# Fitting a helical minibinder to a cyanobacterial transcriptional regulator

This site asks a binder to cover oily helical surface, follow a loop with exposed backbone polar groups, and accommodate scattered acidic side chains. The target is a transcriptional regulator from Oscillatoriophycideae, possibly a single domain of it.

Target sequence: MTLTFNQDKYKQLLTQYPPKLIRTEAENEEALLIIEDLMNRPQRTPEEDELYELLVFLVEKFETEFYQPGKSATPVSVLTLLMEQKNVSTTDISALFQDKLNWEALNNNTVMITPSQAEILGDFFGVDKTLFLEKKRN

Starting binder, 85 residues: SETPEQIAAVMEAQVAQFDSELKAGGSTEALAATLEKAEAALAIMESTIRTRDLSDDDRRELQRIAERLERVIAELRRVIAERRQ

In silico complex, binder last:
Amino acid sequence: MTLTFNQDKYKQLLTQYPPKLIRTEAENEEALLIIEDLMNRPQRTPEEDELYELLVFLVEKFETEFYQPGKSATPVSVLTLLMEQKNVSTTDISALFQDKLNWEALNNNTVMITPSQAEILGDFFGVDKTLFLEKKRN
Amino acid sequence: SETPEQIAAVMEAQVAQFDSELKAGGSTEALAATLEKAEAALAIMESTIRTRDLSDDDRRELQRIAERLERVIAELRRVIAERRQ
Repeated sequence: MTLTFNQDKYKQLLTQYPPKLIRTEAENEEALLIIEDLMNRPQRTPEEDELYELLVFLVEKFETEFYQPGKSATPVSVLTLLMEQKNVSTTDISALFQDKLNWEALNNNTVMITPSQAEILGDFFGVDKTLFLEKKRN
Repeated sequence: SETPEQIAAVMEAQVAQFDSELKAGGSTEALAATLEKAEAALAIMESTIRTRDLSDDDRRELQRIAERLERVIAELRRVIAERRQ
């Protein structure tokens, strides 16, 4: 049996769960809680399905813009993957820099790969040096 | 200097490996580690596609492979998010 969409019911639902563009993790978490509540209803009305789909769209938009594929990679995560793929040890890398790297500090983000180090790593691995530099915000 | 064919083969092997790790399942911690590696791999792929002198056909082929990795990454993120709720 198919229920007909009722605009007055939809307006009431929007008052209880007002959707908006999601700009923060906290707002995204709130939207996910509402989505979960709607998902757990045994028989959703057409109005509830519409709000559910709208909220899913807004969450997906936020997650795509915030967690863009490849944009969450860090300089150290890129370096680590390249070392694994090329079977390159930390000793091999340290030799490139006259033994000046602190691997513990790099791994816990206490120090950063410098532009001169990034250039050496880029040349060594045959990749663009900007992969080893922190990304600029847009 | 690698040929576009060699680059594509490496990228396809990486995507297949990450997809295999996703499908094998495992702990949330294991999936998070796979996700971190997959994100790094995609960053490298996108940089390669952007900076290499490639024919239009070769660039499209590499972009298609990177898009497959994007879908694996999206699924990894979705599964991890579900487990953490």

Every structure and every gain, loss or tie described here was computed, not measured. Each variant was built on and compared with the template, the best design up to that point.

## The second helix and its neighbours

The first variant combined A41V, E46R and R52E, and predicted affinity fell. Valine pressed more fully against target L81, while the reversed charges at 46 and 52 gave up faint contacts with target P69 and G126. The binder shifted, separating its A40 from target S77 and its R77 from target Y67, so a local gain in packing may have come at a wider cost.

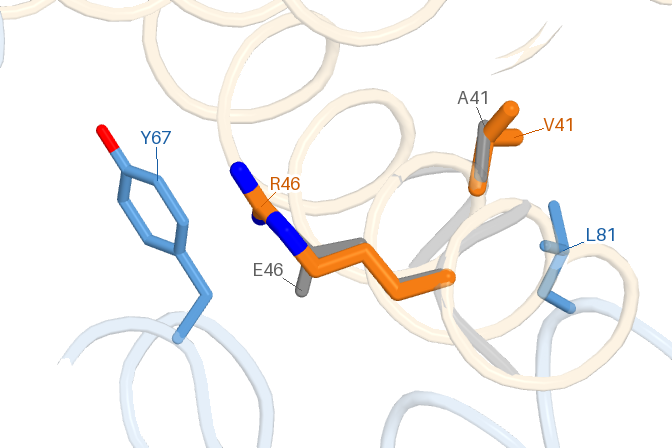
A41V and E46R with target Y67 and L81, the old binder overlaid on the new pose; old side chains are gray, new ones orange and target residues blue. Throughout, dashed lines are the polar contacts of just the one model drawn; a bond that most other predictions lack is treated as absent in the text.

Q14N, E39N and S47V together left the score essentially level. The shorter amide at 14 still hydrogen-bonded to target Q85. N39 traded a hydrogen bond to target S72 for packing against S72 and A73, and V47 reached target D128 as well as L131. Binder R77 again left target Y67.

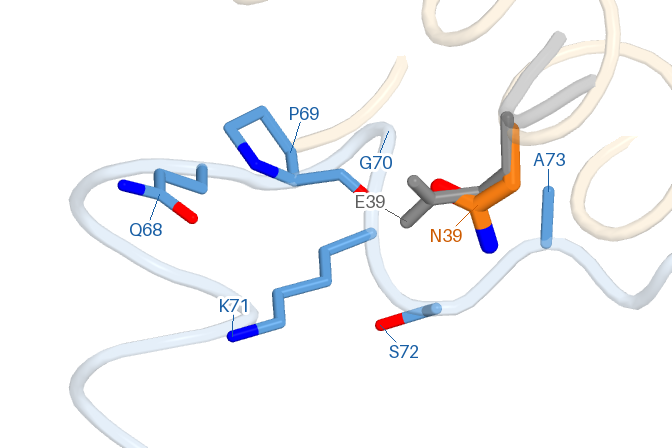
E39N beside the target segment from Q68 to A73.

With E39L and T51Y, predicted affinity hardly moved. Leucine cannot hydrogen-bond through its side chain and instead lay against target S72 and A73. Tyrosine, despite its bulk, simply took over threonine's contact with target D128 in a shifted pose.

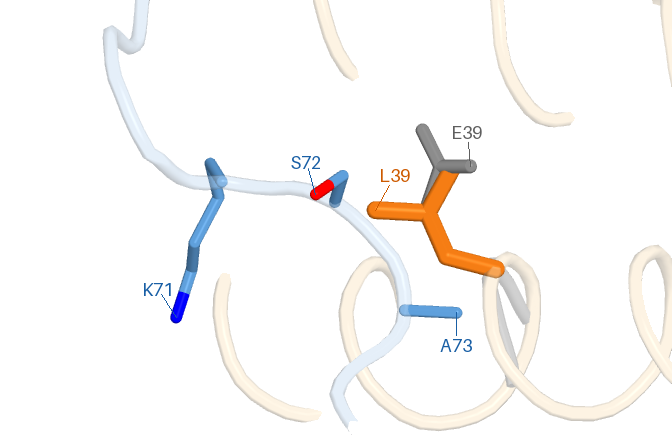
E39L with target K71, S72 and A73, the old binder overlaid on the new pose.

The variant carrying A40V, A41V and R77K was inferior by the score. V40 added target A73 to alanine's partners S77, V78 and L81, and V41 leaned on L81, but K77 did not hold target Y67. Both variants containing A41V had moved the binder and scored lower, suggesting crowding by the branched side chain, though it was never tested alone.

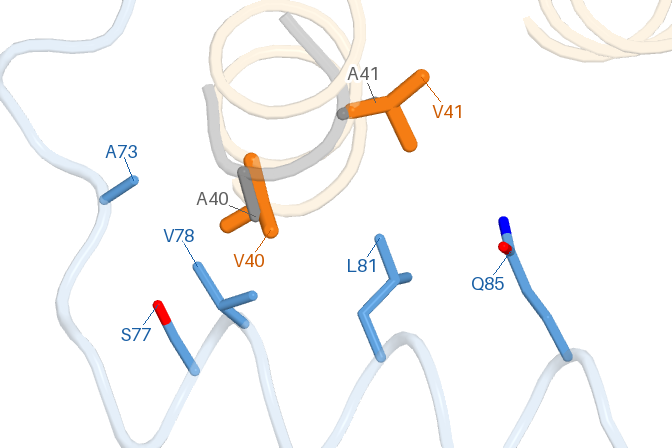
A40V and A41V among target A73, S77, V78, L81 and Q85.

## The target loop and the acidic flank

Predicted affinity rose with A43V, R77N and E82R. In the second helix, V43 extended alanine's contact with target G70 to A73. In the third, N77 stayed against target Y67, and the previously unengaged position 82 formed a salt bridge with target E29. Binder E39 also gained a hydrogen bond to the backbone of target K71. Closer nonpolar fit and complementary charge could both have helped, and this variant became the template.

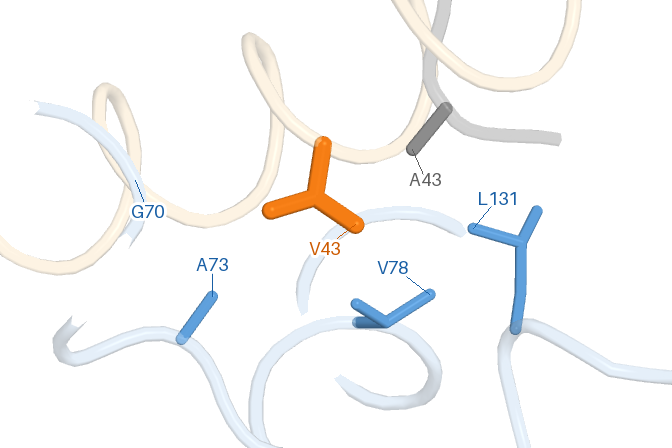
A43V with target G70, A73, V78 and L131.

L42K, V43H and S47D sent predicted affinity sharply down. K42 exchanged packing on target P69 for a salt bridge with target E60, the larger H43 lost target G70, and D47 put negative charge beside target D128. The binder moved, breaking E39's hydrogen bonds to the backbone of target G70 and K71. Repulsion and a poorer loop fit plausibly outweighed the new contacts.

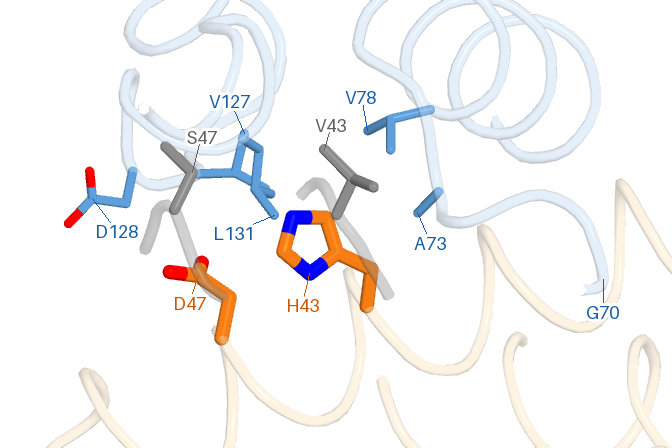
V43H and S47D near target G70, A73, D128 and L131.

The pair V43A and I44M was far inferior by the score. Alanine only grazed target A73 and L131, while methionine added target L81 to isoleucine's partners V78 and L82. In the altered pose, binder E70 and N77 lost target P69 and Y67. A smaller side chain next to a longer, more flexible one may have seated the helix poorly.

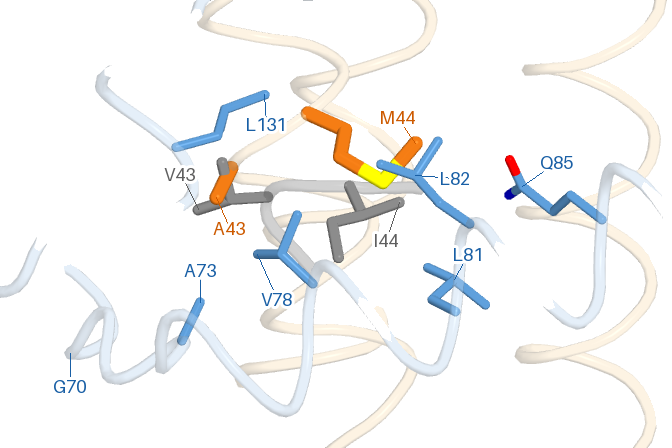
I44M and V43A with target G70, A73, V78, L81, L82 and L131.

E39N with E70S proved superior by the score and was carried forward. N39 kept hydrogen bonds to target S72 and the G70 backbone, though fewer loop contacts than glutamate had made. S70 still touched target P69, and binder R78 gained a salt bridge with target E63. Shedding negative charge near an acidic surface may have helped, but E39N had earlier appeared in a neutral variant, so neither substitution could take sole credit.

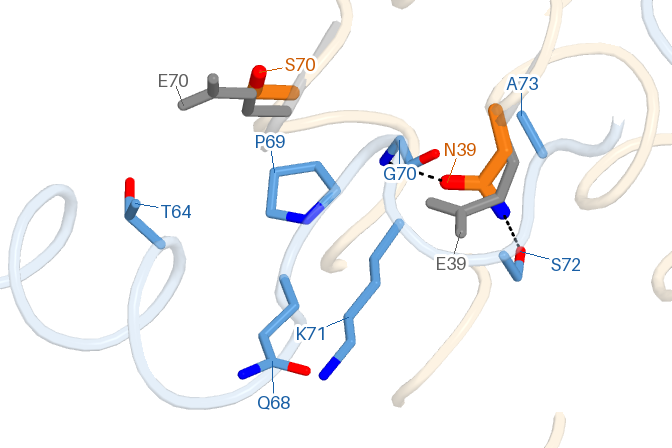
E39N and E70S along target T64 and the segment from Q68 to A73.

## The central patch and the rim

Q14N and E75G made no appreciable difference to predicted affinity. Asparagine preserved the hydrogen bond to target Q85, and position 75 had no lasting target contact with either side chain.

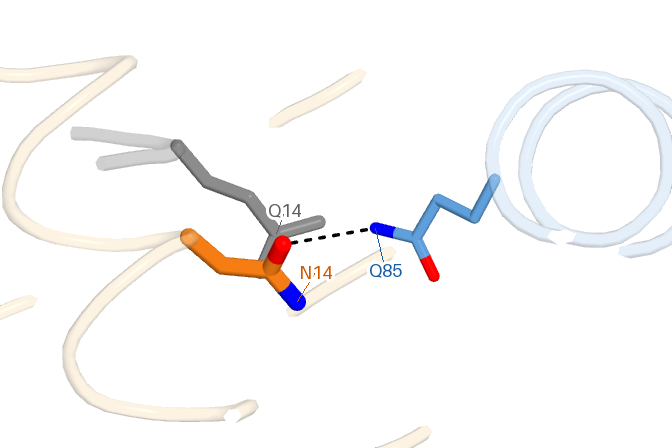
Q14N beside target Q85.

Predicted affinity fell when V43A was combined with I73V. A43 only brushed target G70 and A73, which valine had covered, and the shortened V73 no longer reached target P69. Binder N39 and S70 also lost packing against the loop. Both removals of V43 in favor of alanine had now accompanied a decline, suggesting that this spot needed valine's extra volume.

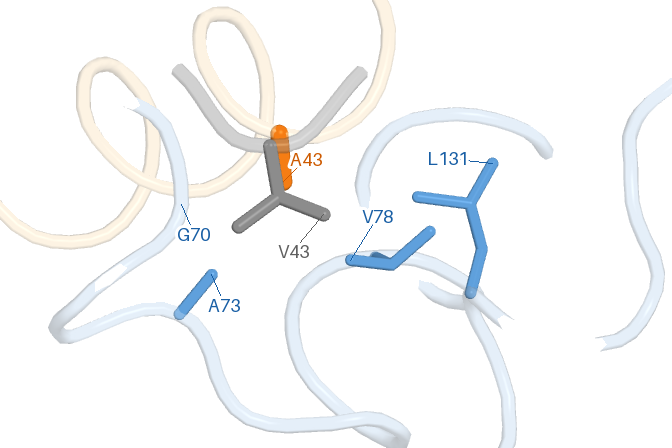
V43A with target G70, A73, V78 and L131.

S47V with Q63E scored on a par with the template. Valine again spanned target D128 and L131, and binder I44 also reached L131, without evident benefit. Binder position 63 stayed clear of the target.

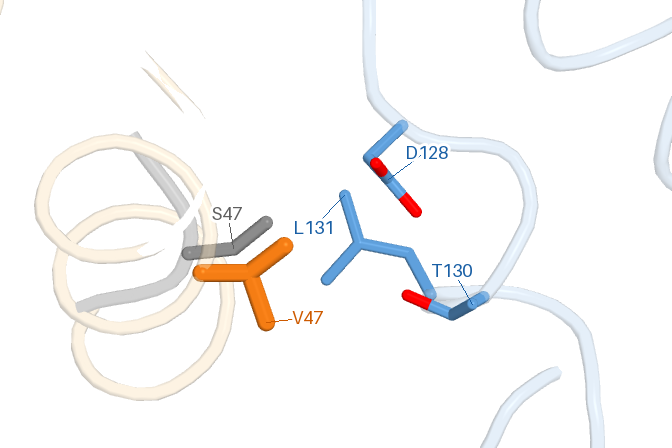
S47V near target D128, T130 and L131.

For A40G and I44M, the fall in predicted affinity was large. Glycine removed the methyl group that had rested on target S77, V78 and L81, leaving only glancing contacts, and it also tends to loosen helices. M44 again reached target L81. Its presence in both this and an earlier steep decline made methionine suspect, although each time a neighbouring side chain had also shrunk.

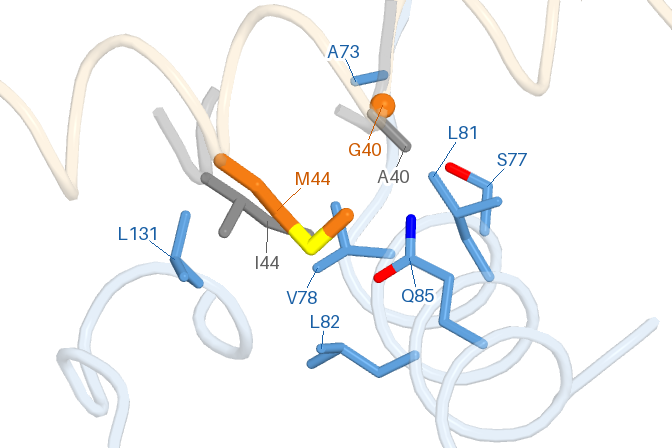
I44M and A40G with target A73, S77, V78, L81 and L82.

The combination of Q14N, D57A and A74I was comparable to the template by the score. I74 added target P69 to alanine's contacts with target E63 and Y67, so there appeared to be room but little reward for more bulk. N14 retained its bond to target Q85, and position 57 remained unengaged.

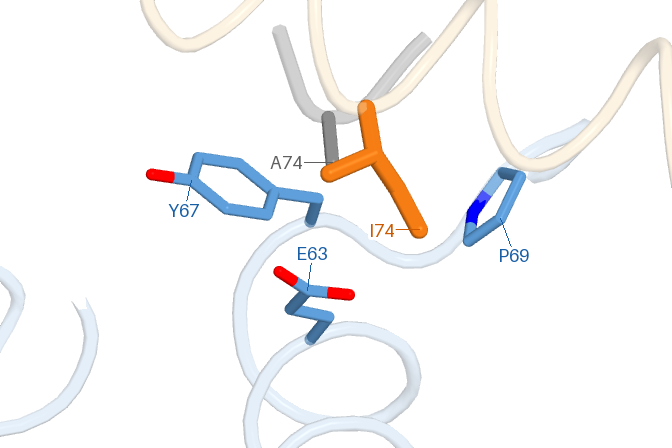
A74I with target E63, Y67 and P69.

Predicted affinity held steady with S20G and S47V. Position 20, in the first helix, made no persistent target contact before or after. Valine once more added target D128 to serine's contact with L131.

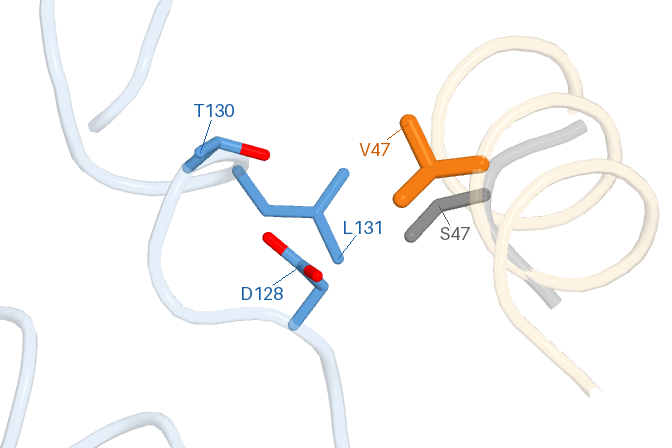
S47V beside target D128, T130 and L131.

The charge-preserving substitutions E36D and R52K also produced a tie. The shorter D36 lost a marginal contact with target S77, and K52, in a binder loop, skimmed target G126 as arginine had. Neither contact seemed to bear much weight.

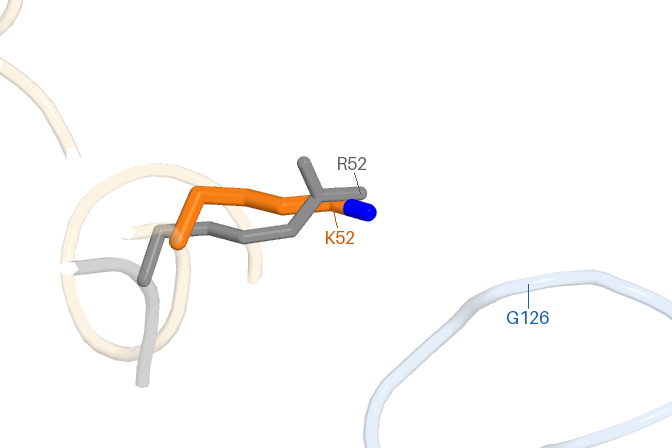
R52K near target G126.

S47T and T51K left predicted affinity about where it was. T47, branched like valine, touched target D128 and L131. K51 lay against D128 as threonine had, forming no salt bridge: an opposite charge nearby does not guarantee an ion pair.

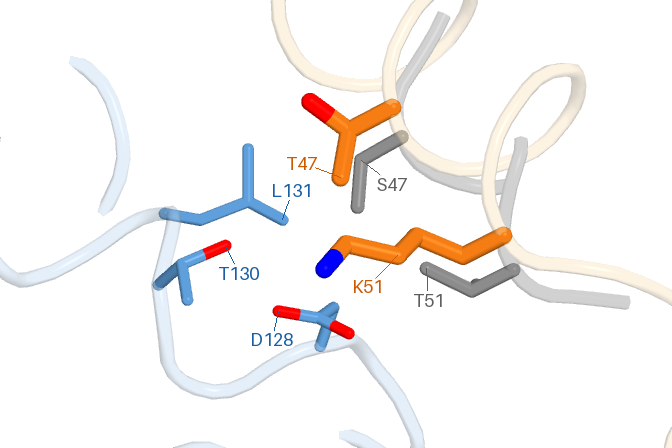
S47T and T51K with target D128, T130 and L131.

Q14D with Q63E was neither superior nor inferior by the score. Aspartate maintained the hydrogen bond to target Q85, whose amide can donate to a carboxylate as well as to another amide. Binder E63 again found no stable partner on the target.

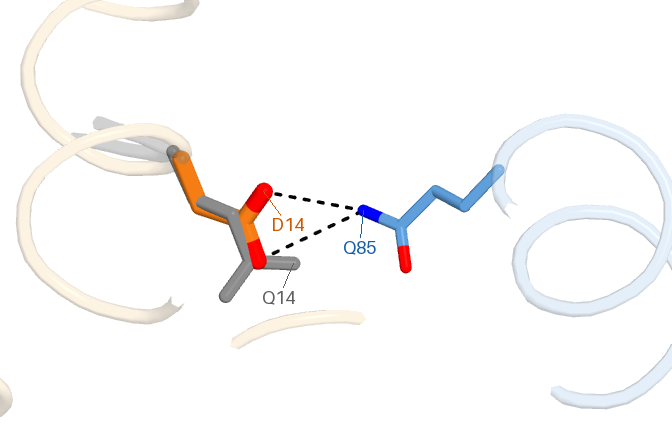
Q14D beside target Q85.

## The whole interface

The best design carried E39N, A43V, E70S, R77N and E82R. It was far superior to the start by the score, and its interface was modelled with confidence.

Final binder: SETPEQIAAVMEAQVAQFDSELKAGGSTEALAATLEKANAALVIMESTIRTRDLSDDDRRELQRIAERLSRVIAELNRVIARRRQ

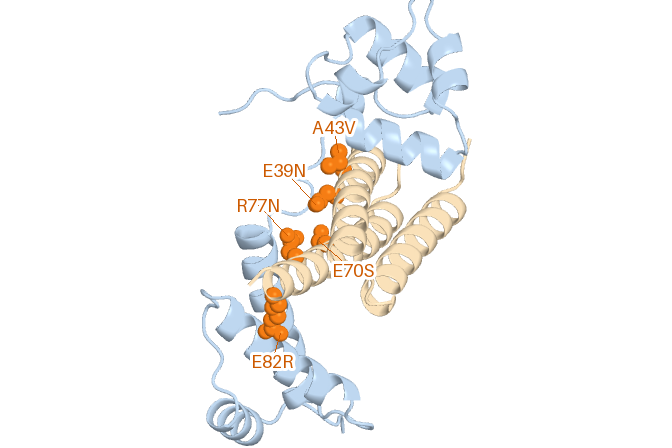
The final complex, with the target pale blue, the binder pale orange and side chains that differ from the start as orange spheres.

The predictions favored a compact nonpolar center on the binder's second helix: A40 against target S77, V78 and L81, V43 against target G70 and A73, and I44 against target V78 and L82. Binder L42 and I73 covered target P69, while N39 supplied hydrogen bonds to the loop at target G70 and S72.

Along the third helix, the favored design had neutral polar residues at 70 and 77, and arginines at 71, 78 and 82 paired with target E60, E63 and E29. Binder K37 paired with target E84. The rim was more permissive, accepting glutamine, asparagine or aspartate at 14, serine, threonine or valine at 47, and threonine, tyrosine or lysine at 51.

The predictions argued against glycine or valine at 40, valine at 41, alanine or histidine at 43, methionine at 44, shortening I73, and an acid at 47 beside target D128. Each caution came from combined substitutions, so individual blame remained uncertain. Overall, the models favored well-matched side-chain size and complementary charge over simply adding contacts.